# Nanobody substitutions against a carrier domain-containing protein

Our target was a carrier domain-containing protein.

Target sequence: MNDLEKELAALMIGELNLEDIQLDALTADTPLYGEGFGLDSIDILEVALLISKKYGFELRSGDPDNQKIFASLGSLAAYVAEHRTR

Starting nanobody, numbered sequentially along the chain: EVQLVESGGGVVQPGGSLRLSCAASGFTFSLSDMSWVRQAPGKGPEWVSWIGGILGNTFYADSVKGRFTISRDNSKNTLYLQMNSLRPEDTALYYCARDITRRGRHYIDYSSQGTLVTVSS

Computed backbone of the complex, before any changes:
Amino acid sequence: MNDLEKELAALMIGELNLEDIQLDALTADTPLYGEGFGLDSIDILEVALLISKKYGFELRSGDPDNQKIFASLGSLAAYVAEHRTR
Amino acid sequence: EVQLVESGGGVVQPGGSLRLSCAASGFTFSLSDMSWVRQAPGKGPEWVSWIGGILGNTFYADSVKGRFTISRDNSKNTLYLQMNSLRPEDTALYYCARDITRRGRHYIDYSSQGTLVTVSS
């Protein structure tokens, strides 16, 4: 995992209180929704709000790309890297 | 205050189609997960379909899969249910609901009053 992927993983584990997730067992391909991190729709909303605030960009709800963006740790990190303003 | 106002119900023959609409106000519709629920005469409520706010992903009860399509238009704060190939057993009061899904559980905190759909020859 690159530095941003590690940062995002730590952020999600801490903010969502994901006690069963070990940072050192994660990969860029780890799924977010339903598997891997095991996030539900409330967790996804919380992640969307957290990253928008922390990295200074907006996500559009219902955007067809959101399913790809939130597919894995790596896809989320790549999107953040591309769109962050801070 | 949260308001959900549905429309589009009516009487239709078996094999017909109807489109239900649900106008939402009083909350951030685009971020909210939404569901359609139905209640047949003399029966308990049955969850029909769900659509996510952020992801836009959809789920359907097995009884309607392939026949019903849930959709939303966030610019109009409106939820839709396209019902095709209707059967007499689809006859029910249909209502839209704001649905908070947590760890696979649905929590409906607001719902509309309902619109009657009758499928009969």

Every structure and outcome here was computed, and none was measured.

## 1. Gly53 to Thr and Ile54 to Leu

When we introduced Gly53 to Thr and Ile54 to Leu, we saw looser predicted binding. Both original residues had made backbone hydrogen bonds to the target's Gly62, and Ile54 had rested against its helical Ile44, Leu45 and Ala48. This candidate could not be placed reliably, and neither substitution could be blamed alone. The starting sequence remained our working design.

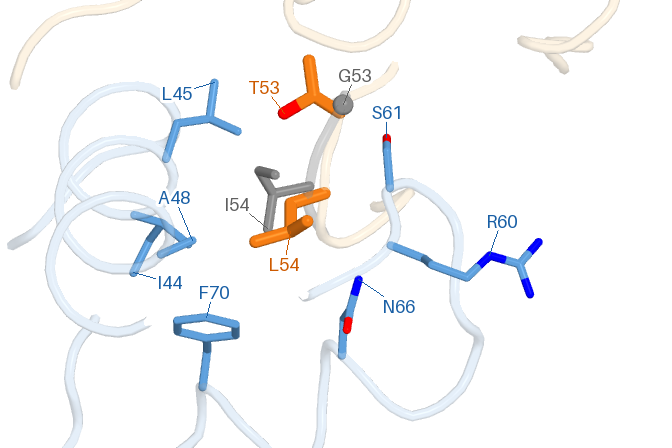
Gly53 to Thr and Ile54 to Leu, with old side chains gray, new ones orange, and target residues including Ile44, Leu45 and Ala48 blue. Here and below, any dashes link polar atoms that lie close in one sampled model; only those that persist from model to model count as bonds in the text.

## 2. Ile54 to Phe

Carrying Ile54 to Phe, the binder improved in predicted binding. Phenylalanine kept the backbone hydrogen bonds to the target's Gly62 and Asn66, and traded packing against Leu45 for Leu59, Ser61, Asn66 and Phe70. The larger ring probably filled this mostly hydrophobic pocket better. This became the working design.

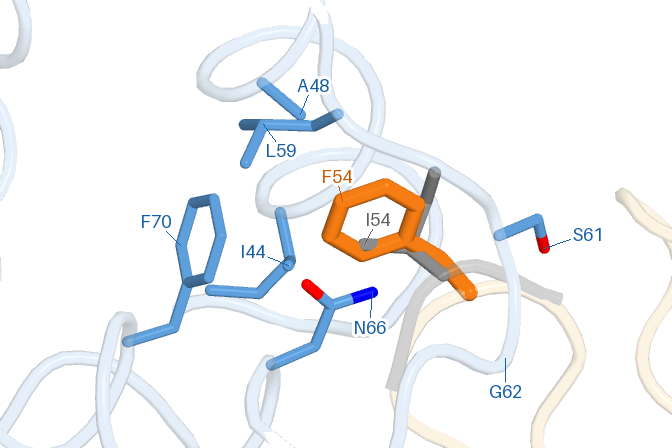
Ile54 to Phe among target residues including Ile44, Leu59 and Phe70.

## 3. Leu31 to Ile and Arg103 to Lys

With Leu31 to Ile and Arg103 to Lys, binding was expected to stay about level. Either residue at 31 only grazed the target. Lysine kept arginine's salt bridge to the target's Asp43 and lost the one to Asp40, which seemed dispensable. We kept neither substitution.

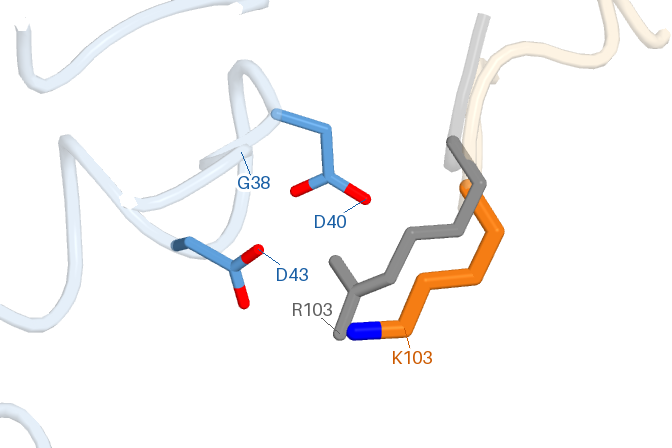
Arg103 to Lys beside target Gly38, Asp40 and Asp43.

## 4. Thr101 to Ser and Tyr107 to Arg

When we introduced Thr101 to Ser and Tyr107 to Arg, predicted binding became much tighter. Thr101 had brushed the target's Asp40 and Ser41, while Tyr107 and both new residues made no lasting contact. The binder's Arg103 gained packing against Asp40, but the contacts did not explain so large a gain. We carried both forward.

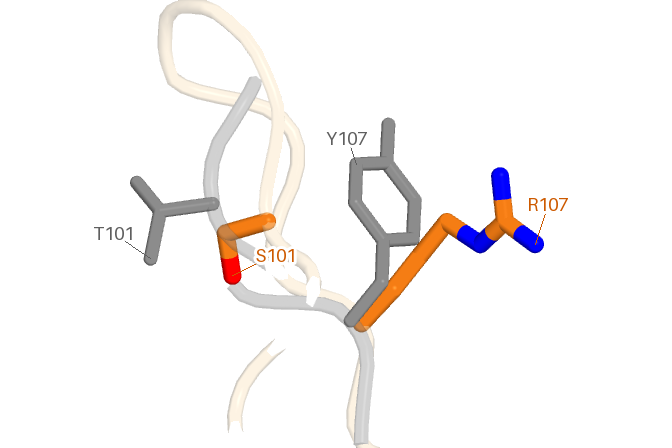
Thr101 to Ser and Tyr107 to Arg, with no target residue close enough to draw.

## 5. Leu31 to Glu and Ile100 to Leu

Carrying Leu31 to Glu and Ile100 to Leu, the binder was impaired in modelled binding. Position 31 still skimmed the target, and 100 still lacked a steady partner. Nearby, the binder's Arg103 lost its backbone hydrogen bond to the target's Asp40, so the cost may have been indirect. We dropped the pair.

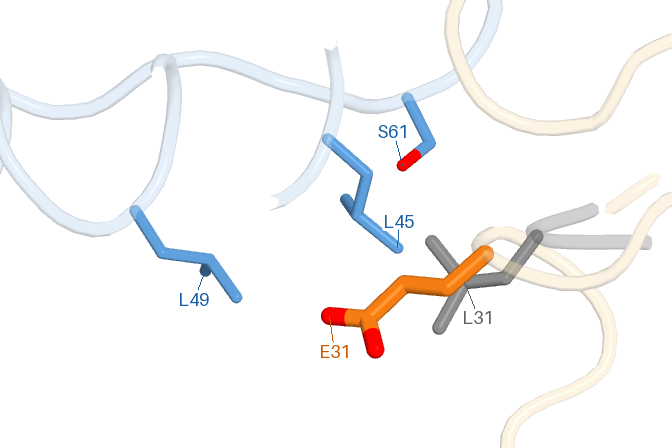
Leu31 to Glu near target Leu45, Leu49 and Ser61.

## 6. Gly56 to Gln

With Gly56 to Gln, binding was expected to roughly match the working design. Glutamine preserved the backbone hydrogen bond to the target's Gln67 and added contact with Gly62, apparently to little benefit. Glycine stayed.

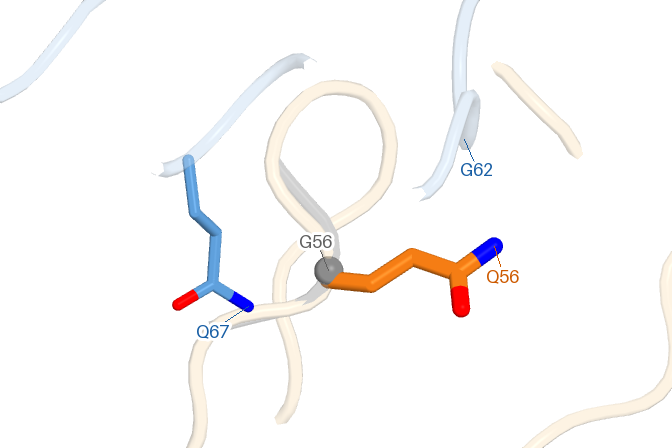
Gly56 to Gln beside target Gly62 and Gln67.

## 7. Asp33 to Ile

Introducing Asp33 to Ile gave us much looser predicted binding. Aspartate had hydrogen-bonded to the target's Ser41, which a hydrocarbon side chain cannot do. No dependable complex emerged, and we retained aspartate.

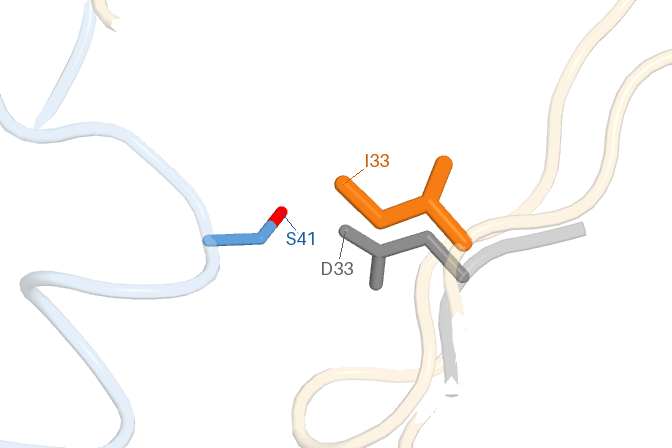
Asp33 to Ile beside target Ser41.

## 8. Leu55 to Asp

Carrying Leu55 to Asp, the binder was severely impaired in predicted binding. Leucine had nestled among the target's Tyr33, Ile44, Asn66, Gln67 and Phe70. The candidate had no trustworthy placement, plausibly because burying a charge against aromatic and aliphatic groups is costly. We kept leucine.

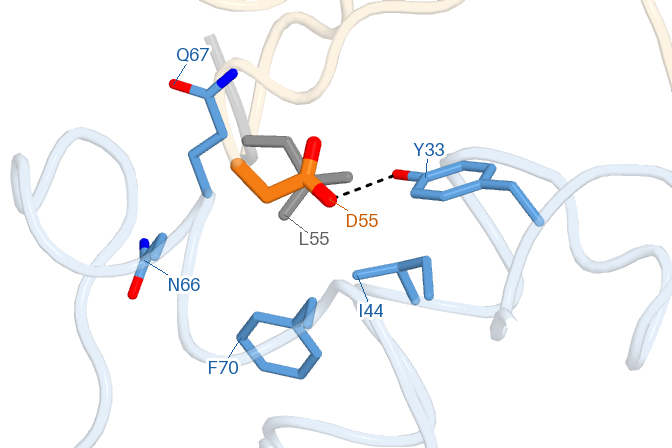
Leu55 to Asp with target Tyr33, Ile44, Asn66, Gln67 and Phe70.

## 9. Asp33 to Leu

Once we considered Asp33 to Leu, binding was expected to fall sharply. As with isoleucine, the bound arrangement became uncertain. Two differently branched hydrophobes had now failed, suggesting that aspartate's polar link to the target's Ser41 mattered. The working design stood.

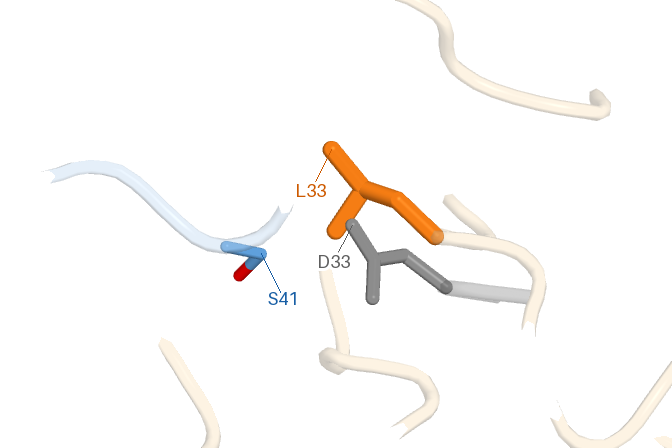
Asp33 to Leu next to target Ser41.

## 10. Gly53 to Arg

When we introduced Gly53 to Arg, we saw far looser modelled binding. Glycine's backbone had bonded to the target's Ser61; arginine instead hydrogen-bonded to Ser41 and leaned on Ile42. Meanwhile, the binder's Ser30 and Phe54 lost backbone hydrogen bonds to the target's Ser61 and Asn66, respectively. The added bulk probably displaced the loop, so new contacts came at the neighbours' expense. We kept glycine.

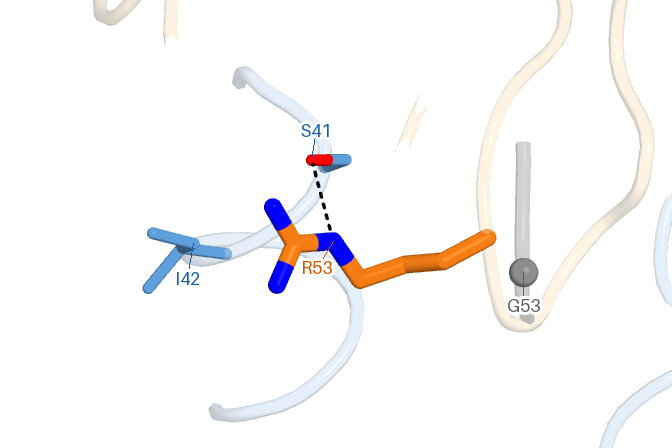
Gly53 to Arg with target Ser41 and Ile42.

## 11. Asn57 to Thr and Arg102 to Tyr

Carrying Asn57 to Thr and Arg102 to Tyr, the binder was predicted to bind far less well. Asn57 had been peripheral, whereas Arg102 had formed salt bridges with the target's Asp40 and Asp43. The candidate yielded no convincing complex. Losing the positive charge was the likelier cause, though that was not isolated. We discarded both.

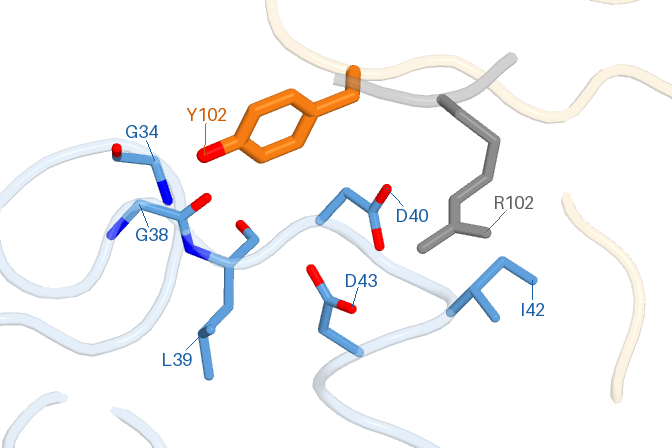
Arg102 to Tyr, laid onto the earlier design's pose, near target Asp40, Ile42 and Asp43.

## 12. Leu55 to Ala

With Leu55 to Ala, binding was expected to decrease greatly. Alanine was presumably too short to replace leucine against the target's Tyr33 and Ile44, and the binder's position became uncertain. Since alanine is uncharged, lost packing could explain both this result and the aspartate one. Leucine stayed.

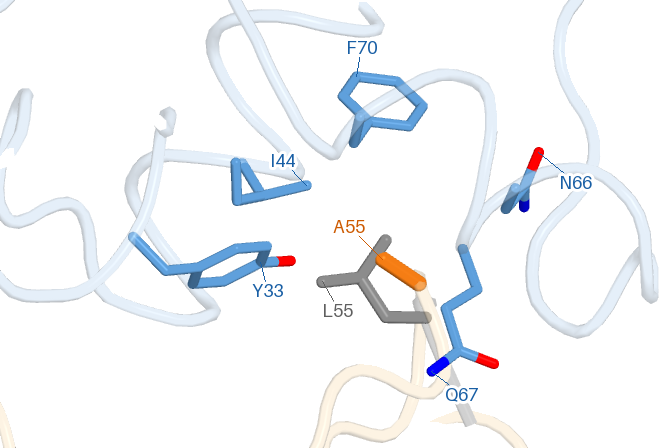
Leu55 to Ala with target Tyr33, Ile44, Asn66, Gln67 and Phe70.

## 13. Leu31 to Asp

When we introduced Leu31 to Asp, we saw much tighter predicted binding. Leucine had hardly reached the target's Leu45 and Ser61; aspartate packed against the former and hydrogen-bonded to the latter. The binder's Ser30 and Gly53 gave up backbone bonds to Ser61, with Gly53 returning to the target's Gly62. A short carboxylate seemed to suit this spot, as the longer glutamate had made no such bond. This became the working design.

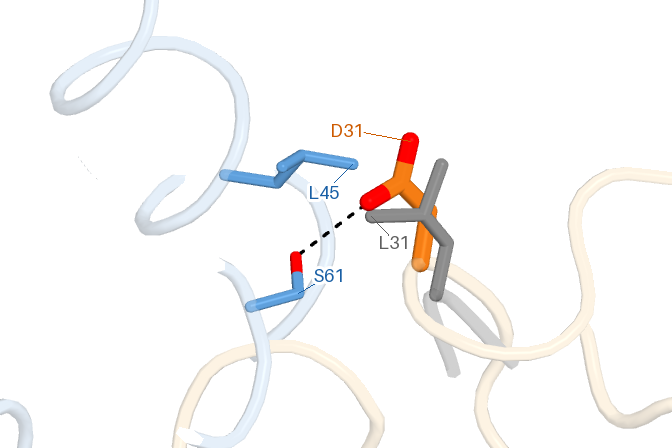
Leu31 to Asp beside target Leu45 and Ser61.

## 14. Gly56 to Ala

Carrying Gly56 to Ala, the binder was essentially unchanged in predicted binding. Glycine by now only grazed the target's Gln67, and alanine lightly touched Gln67 and Gly62. As with glutamine, there seemed to be room but no reward, and we kept glycine.

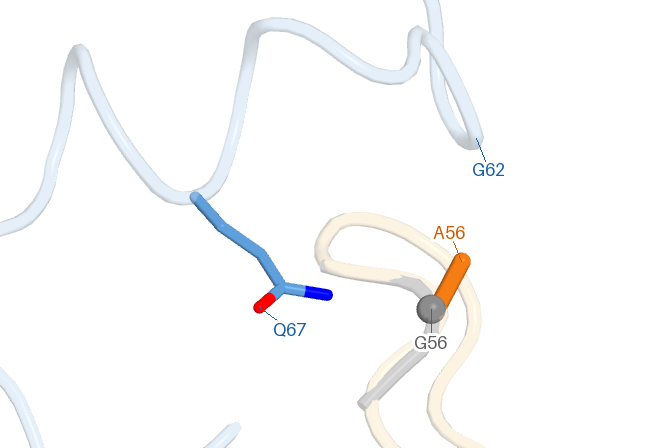
Gly56 to Ala near target Gly62 and Gln67.

## 15. Phe54 to His

Once we considered Phe54 to His, binding was expected to drop steeply. Phenylalanine's partners had included the target's Ile44, Leu45, Ala48, Leu59 and Phe70. Histidine gave no reliable arrangement, suggesting that a smaller, polar ring suited these greasy neighbours poorly. We retained phenylalanine.

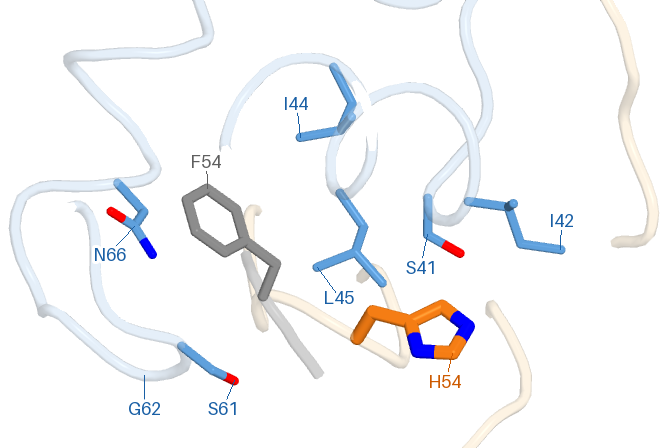
Phe54 to His among target residues including Ile44, Leu45 and Asn66.

## 16. Phe54 to Asp

Introducing Phe54 to Asp gave us far looser computed binding. Aspartate removed the ring and offered a charge to the same hydrophobic pocket, which probably explained why no credible complex appeared. We set it aside.

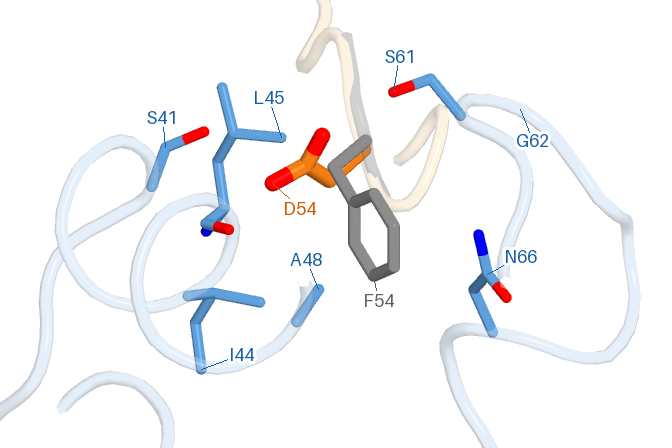
Phe54 to Asp, laid onto the earlier design's pose, near target Ile44, Leu45 and Ala48.

## 17. Phe54 to Leu and Arg102 to Lys

Carrying Phe54 to Leu and Arg102 to Lys, the binder was greatly impaired in predicted binding. Both looked conservative, yet the candidate could not be positioned with confidence. Leucine may have underfilled the pocket, or lysine may have bridged the target's Asp40 and Asp43 less well. Neither was retained.

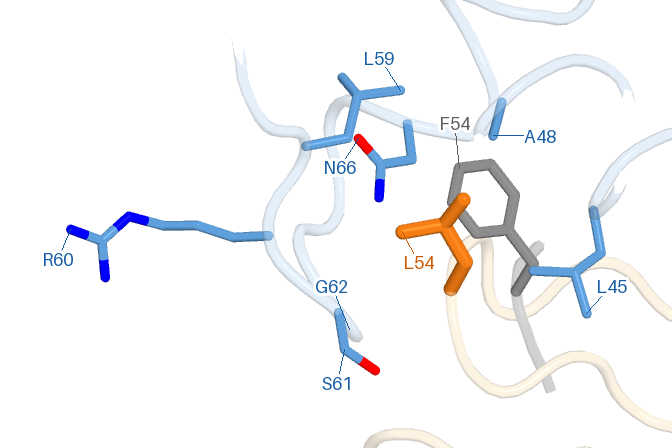
Phe54 to Leu among target residues including Leu45, Ala48 and Leu59.

## 18. Phe54 to Leu and Leu55 to Ser

With Phe54 to Leu and Leu55 to Ser, binding was expected to fall far below the working design. Both original side chains had pressed against the target's Ile44 and Asn66. Shrinking them together left no dependable placement, plausibly through lost hydrophobic packing. We kept the originals.

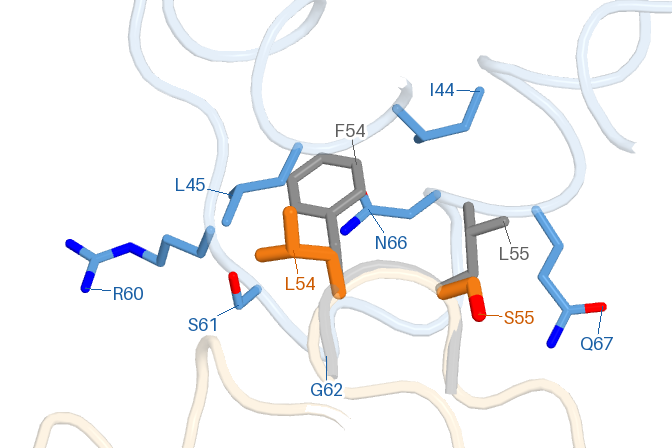
Phe54 to Leu and Leu55 to Ser, laid onto the earlier design's pose, near target Ile44, Asn66 and Gln67.

## 19. Trp50 to Arg and Ile100 to Ser

When we introduced Trp50 to Arg and Ile100 to Ser, we saw looser predicted binding. Tryptophan had lain against the target's Ser41, whereas arginine merely brushed its Tyr33. Serine lost isoleucine's faint contact with the target's Ile42. Reduced packing may have been responsible, and we adopted neither.

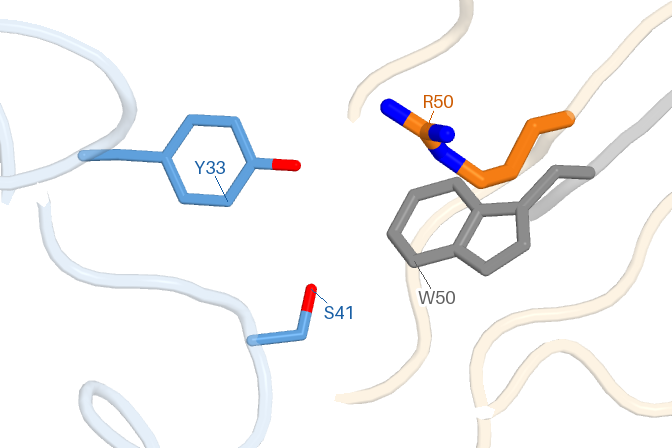
Trp50 to Arg with target Tyr33 and Ser41.

## What the predictions favored

The best design was candidate 13, predicted to bind far better than the start. It carried Leu31 to Asp, Ile54 to Phe, Thr101 to Ser and Tyr107 to Arg.

Final sequence: EVQLVESGGGVVQPGGSLRLSCAASGFTFSDSDMSWVRQAPGKGPEWVSWIGGFLGNTFYADSVKGRFTISRDNSKNTLYLQMNSLRPEDTALYYCARDISRRGRHRIDYSSQGTLVTVSS

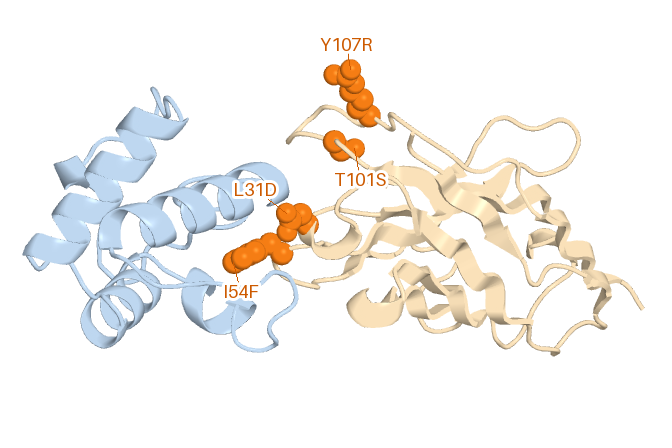
The final complex, with the target pale blue, the binder pale orange and side chains that differ from the start as orange spheres.

So what did this target want? The predictions favored a hydrophobic centre, with the binder's Phe54 in the pocket around the target's Ile44, Leu59 and Phe70, and Leu55 against the target's Tyr33. Glycine at binder position 53 appeared to let the backbones meet at the target's Gly62.

Around that centre, they favored aspartates at binder positions 31 and 33, hydrogen-bonding to the target's Ser61 and Ser41, and a positive Arg102 facing its Asp40 and Asp43. The binder's Trp50 and Phe59 supplied aromatic packing, while Ser101 and Arg107 helped as a pair for unclear reasons.

Position 56 tolerated both replacements tried. The predictions argued against small or polar residues at 54 and 55, bulk at 53, hydrophobes at 33 and, on evidence from paired substitutions only, replacing Trp50 or Arg102.